The starting design is a 66-residue minibinder that lays two helices against a largely helical surface of its target, an Arc-like DNA binding domain-containing protein from Geomonas limicola.

Target sequence: MGKTSVRLPAELSKKLQAEARKRGQNSGENVTVSDLIRGCIVENFRPRKSSDGDHDAVLAELKEEMFLLREHQAQLALELQALVRKLSELFPQLSTREQVDALTDGIAAVIRSLRGR

Starting binder sequence: SDYDFDNVDFSGFSPEEADFLKDLIKSYKRFKKYAKLYNSPKLEEAAKLLSEIIINAIKIFKARRQ

Structure prediction before any mutation:
Amino acid sequence: MGKTSVRLPAELSKKLQAEARKRGQNSGENVTVSDLIRGCIVENFRPRKSSDGDHDAVLAELKEEMFLLREHQAQLALELQALVRKLSELFPQLSTREQVDALTDGIAAVIRSLRGR
Amino acid sequence: SDYDFDNVDFSGFSPEEADFLKDLIKSYKRFKKYAKLYNSPKLEEAAKLLSEIIINAIKIFKARRQ
Repeated sequence: MGKTSVRLPAELSKKLQAEARKRGQNSGENVTVSDLIRGCIVENFRPRKSSDGDHDAVLAELKEEMFLLREHQAQLALELQALVRKLSELFPQLSTREQVDALTDGIAAVIRSLRGR
Repeated sequence: SDYDFDNVDFSGFSPEEADFLKDLIKSYKRFKKYAKLYNSPKLEEAAKLLSEIIINAIKIFKARRQ
């Protein structure tokens, strides 16, 4: 078993499943979400000449969903940074240095996870 | 696993501690929402770490009151 699992945004996964079902019904062949994803990867390795409107629309939707995911991850990271600052304001009044540092380090690790570090 | 933070008793915390915890819980819920919306293992793992951080913060803040 050398297959790596790839997860997609839930809404996009539903749209890709519906598109695979539609193409299977139209062609009479079994079309899977993996087939559509492989098509996206191959398309990215050649010059843009495709005239397939349905294929291009699915690719554009995939790119849009990945952009939205990245934007929401960045926004969540900024929210966590604001919470780290709020936590530091608690330190002089409420907690030992060690306890504040433990919470700060935990939140920082989440931020790094969102940024791919 | 989904942790339910809707029933946390804030009466023993300072206003600043309660405010921080409420904001952190709100952030956790947003992480869970986006993890489901995007089917994202990265966001699901981040949400799990946040839940552990919330539990630790509650313990730390409660220990200071005793």

The binder's first helix runs along target residues L68 to L90, while its second lies mainly against Q99 to V110. Nothing here is measured in a laboratory: both the structures and the effects of mutations are computed predictions. Each trial mutates the best binder so far, called the template, and is compared with it.

Trial 1 combines E16K, S27I and L37K in the first helix. E16 rests on target L90, S27 grazes target E79 and L80, and L37 shares a backbone hydrogen bond with target A10. The variant is predicted to bind about as well as the template and is not kept. I27 fits against target E79, L80 and L83, but the bond to A10 disappears, so gains and losses may cancel.

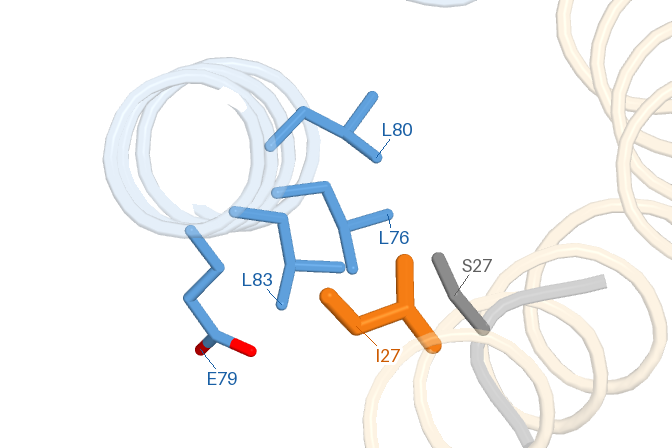
S27I beside target L76, E79, L80 and L83, with the old side chain gray, the new one orange and target residues blue. These views use one predicted model apiece and draw its polar contacts as dashes; the text follows the consensus of the predictions, so the two can differ.

Trial 2 makes L37K alone, at the residue bonded to target A10. In this variant the modelled hold is weaker. The binder shifts, K37 finds no steady partner, and binder D19 and R64 lose their bonds to target K86 and L94. This suggests that the other mutations in trial 1 offset a cost of the lysine.

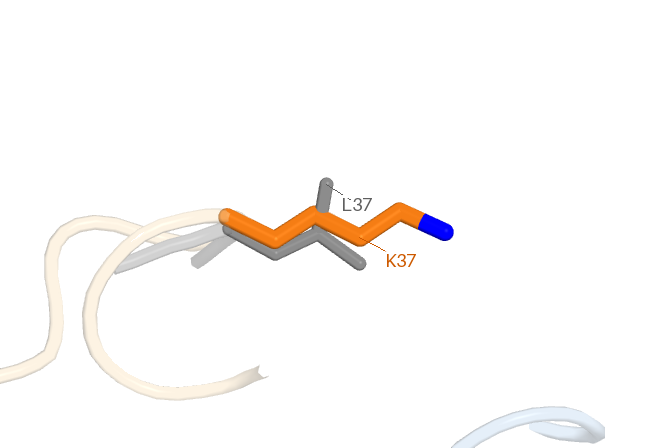
L37K, with the old binder superimposed on the new pose.

Trial 3 pairs Y38L with L43R. Y38 nestles among target P9, L68, L69 and H72, hydrogen bonding to the histidine, while L43 in the second helix meets target Q73. With both present, the hold is predicted to loosen greatly. No reliable placement emerges, so the cause could be the missing ring, the added charge or both.

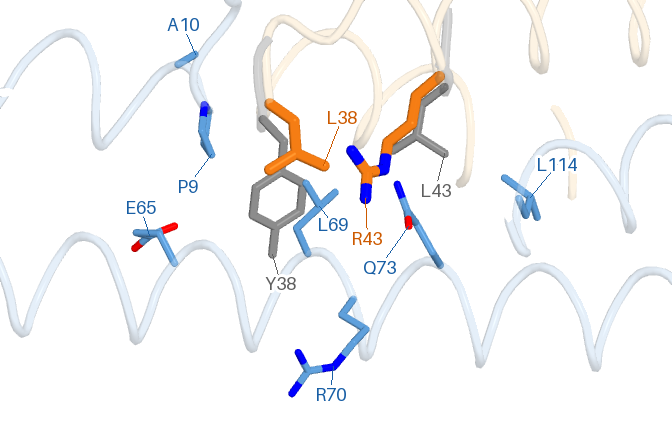
Y38L and L43R laid onto the earlier pose, near target P9, L69, Q73 and L114.

Trial 4 makes E16K and K42Q. E16 lies against target L90, and K42, early in the second helix, brushes target Q73, S113, L114 and G116. Predicted binding is essentially no different, so the template stays. Q42 has no lasting contact, and K16 still meets L90, probably through the carbon stem that lysine and glutamate share.

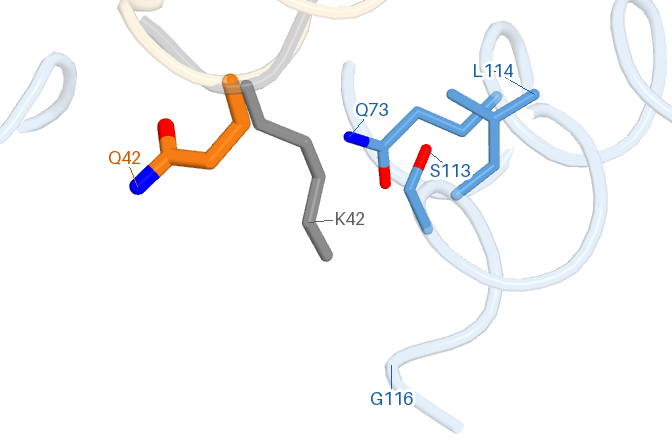
K42Q beside target Q73, S113, L114 and G116.

Trial 5 joins D23S and I60L, one in each helix. D23 touches target L83 and forms a salt bridge with K86, while I60 sits on target Q99 and L103. The variant's computed hold is weaker. L60 keeps both partners, but S23 hardly reaches the target, and binder R64 loses its hydrogen bond. The lost salt bridge and the altered branching at position 60 are both plausible causes.

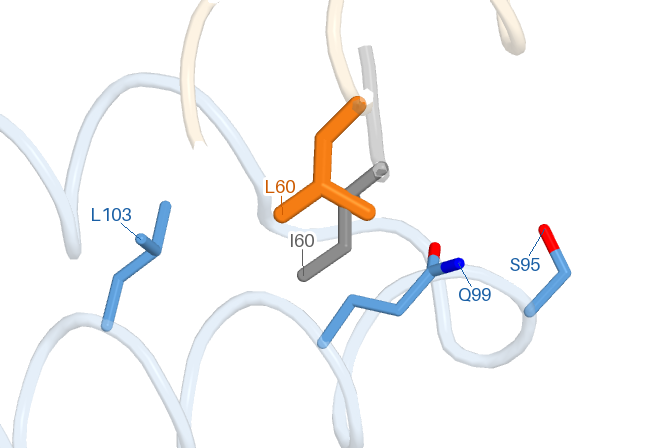
I60L beside target S95, Q99 and L103.

Trial 6 introduces S14L, S40Y and I53W. The two loop serines skim target L94 and Q73 respectively, and I53 presses on target G106 and I107. Given these mutations, the hold is expected to loosen sharply. The binder cannot be placed with confidence. Tryptophan may be too bulky where the helices approach closely, although the loop mutations could also be responsible.

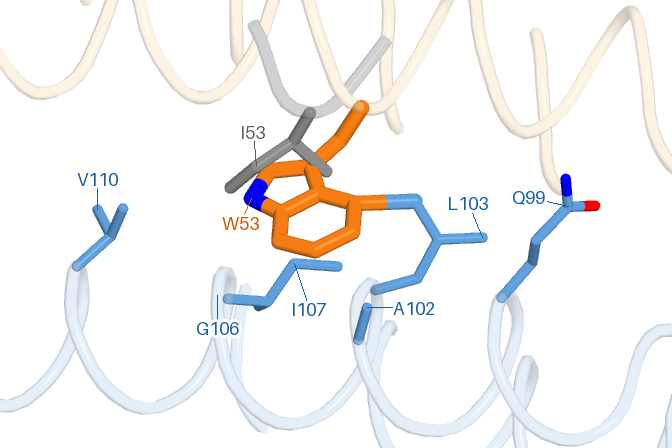
I53W beside target L103, G106, I107 and V110.

Trial 7 makes R64N near the end of the second helix, where arginine contacts target loop residues L94 and S95 and hydrogen bonds to the L94 backbone. The variant is predicted to be a stronger binder and becomes the template. N64 preserves these interactions and adds a hydrogen bond to S95. A short amide probably suits this loop because it can both donate and accept hydrogen bonds, with less flexibility to give up.

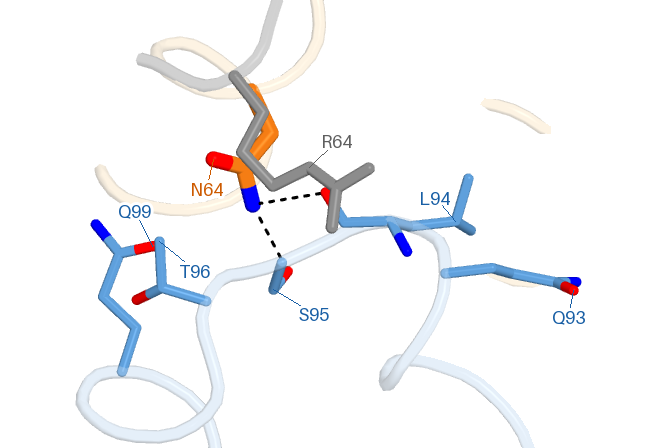
R64N beside target Q93, L94, S95, T96 and Q99.

Trial 8 combines E16D and F31Y. E16 touches target L90, and F31, in the first helix, occupies a patch formed by target L76, L80, V110 and L114. In this variant the predicted hold is far weaker, with no dependable pose. Burying a hydroxyl among nonpolar side chains is a likely penalty, though it cannot be separated from the shortening at position 16.

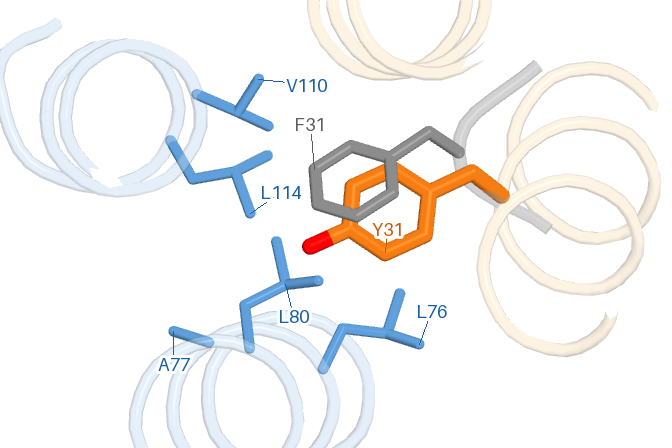
F31Y beside target L76, L80, V110 and L114.

Trial 9 pairs E17Y with L37Q. In the template, E17 leans on target L94 and L37 just reaches target P9. With both present, the modelled hold loosens severely. No trustworthy arrangement remains to explain why. A polar residue at 37 may again be costly, but so may the large ring at 17.

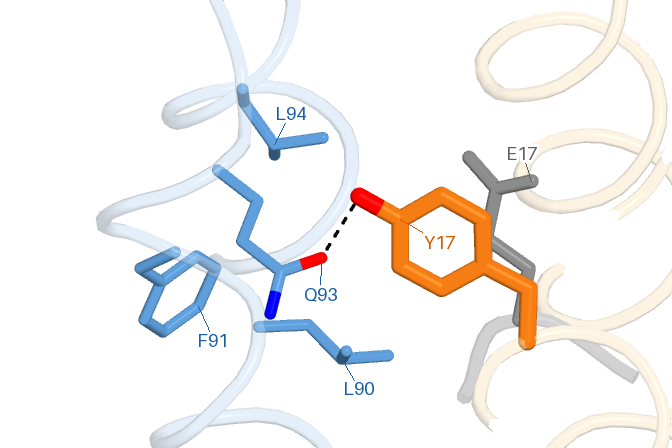
E17Y beside target L90, F91, Q93 and L94.

Trial 10 replaces two rings through F20M and F31L. F20 contacts target L83, K86, L87 and F91, and F31 covers target L76, L80, V110 and L114. The variant is computed to be a weaker binder. It docks differently, with M20 on target L76 and S113 and L31 on target A102, suggesting that the replacements together no longer anchor the original arrangement.

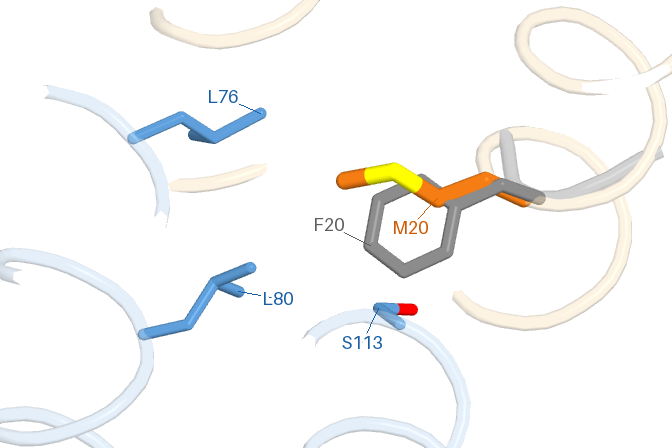
F20M near target L76, L80 and S113, with the old binder superimposed on the new pose.

Trial 11 makes L37F, P41E and I60L. L37 grazes target P9, P41 rests on target R7, and I60 meets target Q99 and L103. Here the predicted hold is weaker. F37 only brushes target E65, and E41 target S5 and R7, while L60 keeps its partners and binder N64 gains a bond to the target S95 backbone. Losing the proline's packing may matter, but I60L, shared with trial 5, is also suspect.

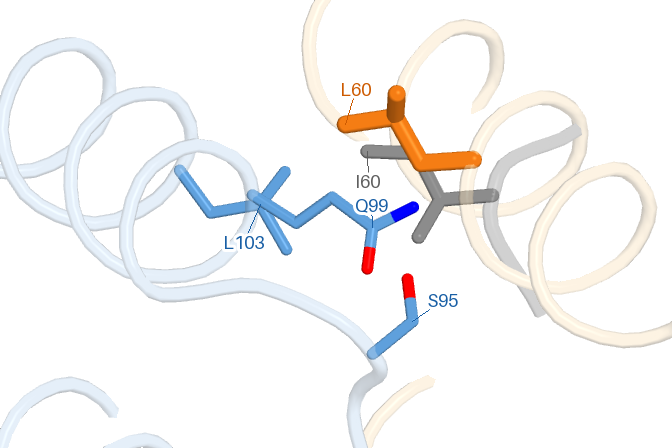
I60L beside target S95, Q99 and L103.

Trial 12 joins F31M and N56L. F31 sits in its nonpolar patch, and N56, in the second helix, scarcely reaches target L103. With this pair the hold is predicted to tighten, and both join N64 in the template. M31 retains target L76 and L114, L56 settles on L103, and binder K42 now lies against L114, although binder D19 loses its salt bridge. Better nonpolar coverage of L103 or methionine's flexibility could account for the gain.

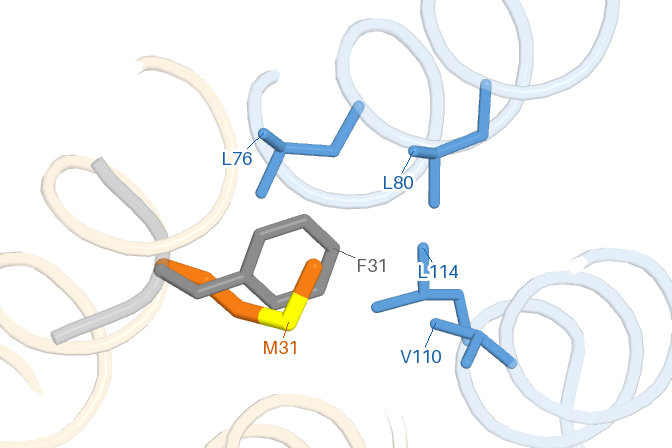
F31M beside target L76, L80, V110 and L114.

Trial 13 makes Y38G, removing the side chain that lies against target P9, L68, L69 and H72. The variant is predicted to be a far weaker binder. G38 keeps no stable contact, and binder S27 loses a hydrogen bond to target E79. This single mutation points to the tyrosine as an anchor, though glycine may also destabilize the helix end.

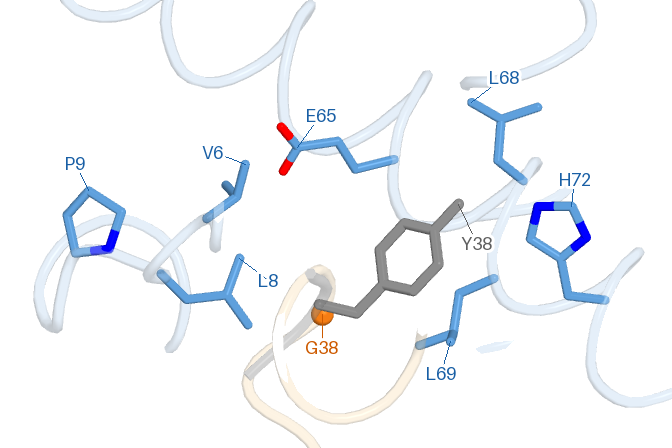
Y38G beside target P9, L68, L69 and H72.

Trial 14 combines S27I, K42Q and I53V. S27 hydrogen bonds to target E79, K42 touches target L114 and bonds to its backbone, and I53 sits on target G106 and I107. The variant's modelled hold is stronger, and all three mutations enter the template. I27 lies against target E79 and L80, Q42 bonds to the backbones of target S113 and L114, and V53 keeps its partners. Binder L56 also reaches target A102, while binder P41 and L50 lose touch with target R7 and L80. S27I and K42Q brought no net gain in earlier combinations, so the benefit may come from V53 or depend on the surrounding sequence.

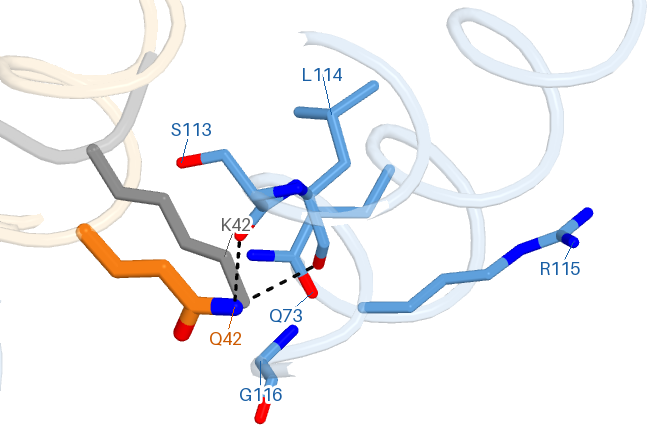
K42Q beside target Q73, S113, L114, R115 and G116.

Trial 15 makes F20V, where the ring rests on target L83, L87 and F91. With valine present, predicted binding holds roughly steady, and the template is retained. V20 contacts target K86 and L87, so a smaller nonpolar group seems sufficient here.

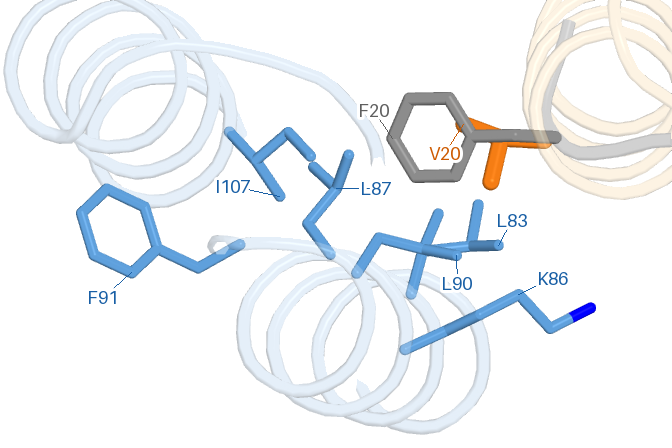
F20V beside target L83, K86, L87 and F91.

Trial 16 introduces F20L, L24K and L43M. F20 contacts target L83, L87 and F91, L24 also meets L83, and L43 lightly touches target L69, Q73 and L114. The variant is predicted to bind far more weakly, and its position is uncertain. Since position 20 tolerates valine, a lysine charge beside target L83 is the likeliest cause, though it is not tested alone.

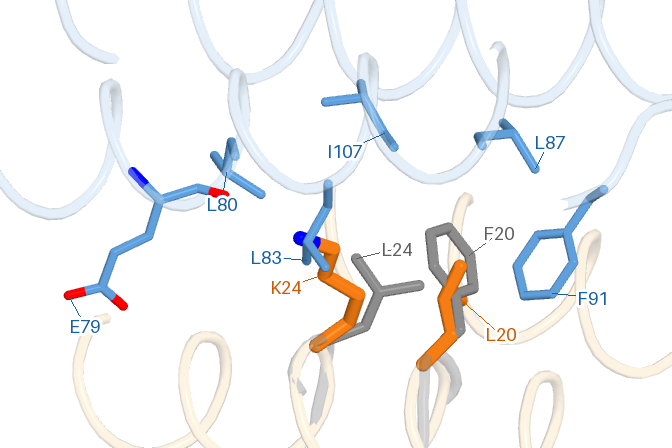
F20L and L24K laid onto the earlier pose, near target L80, L83, L87 and F91.

The best design is the template from trial 14. It carries S27I, F31M, K42Q, I53V, N56L and R64N, has a confidently modelled interface, and is predicted to bind far better than the starting design.

Final binder sequence: SDYDFDNVDFSGFSPEEADFLKDLIKIYKRMKKYAKLYNSPQLEEAAKLLSEVIILAIKIFKANRQ

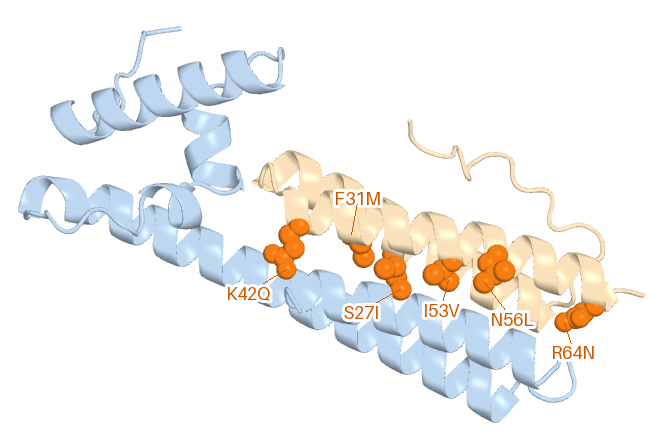
The final complex, with the target pale blue, the binder pale orange and side chains that differ from the start as orange spheres.

For this target, the predictions favor a long nonpolar face with polar groups at its edges. On the binder's first helix, that means hydrophobic residues at 20, 24, 27 and 31 to cover target L76, L80, L83 and L87. Binder Y34 and especially Y38 lie against target H72, and binder R30 pairs with target E79. On the second helix, small to medium nonpolar residues at 46, 49, 50, 53, 56, 57 and 60 follow the target from Q99 to L114. Amides at binder 42 and 64 fasten the ends with hydrogen bonds, with N64 the only gain shown by a single mutation.

The predictions argue most directly against removing the side chain at binder 38 or placing lysine at 37. Less certainly, because these mutations came in groups, they discourage a charge at 24, a hydroxyl-bearing ring at 31, a bulky ring at 53, serine at 23 and leucine at 60.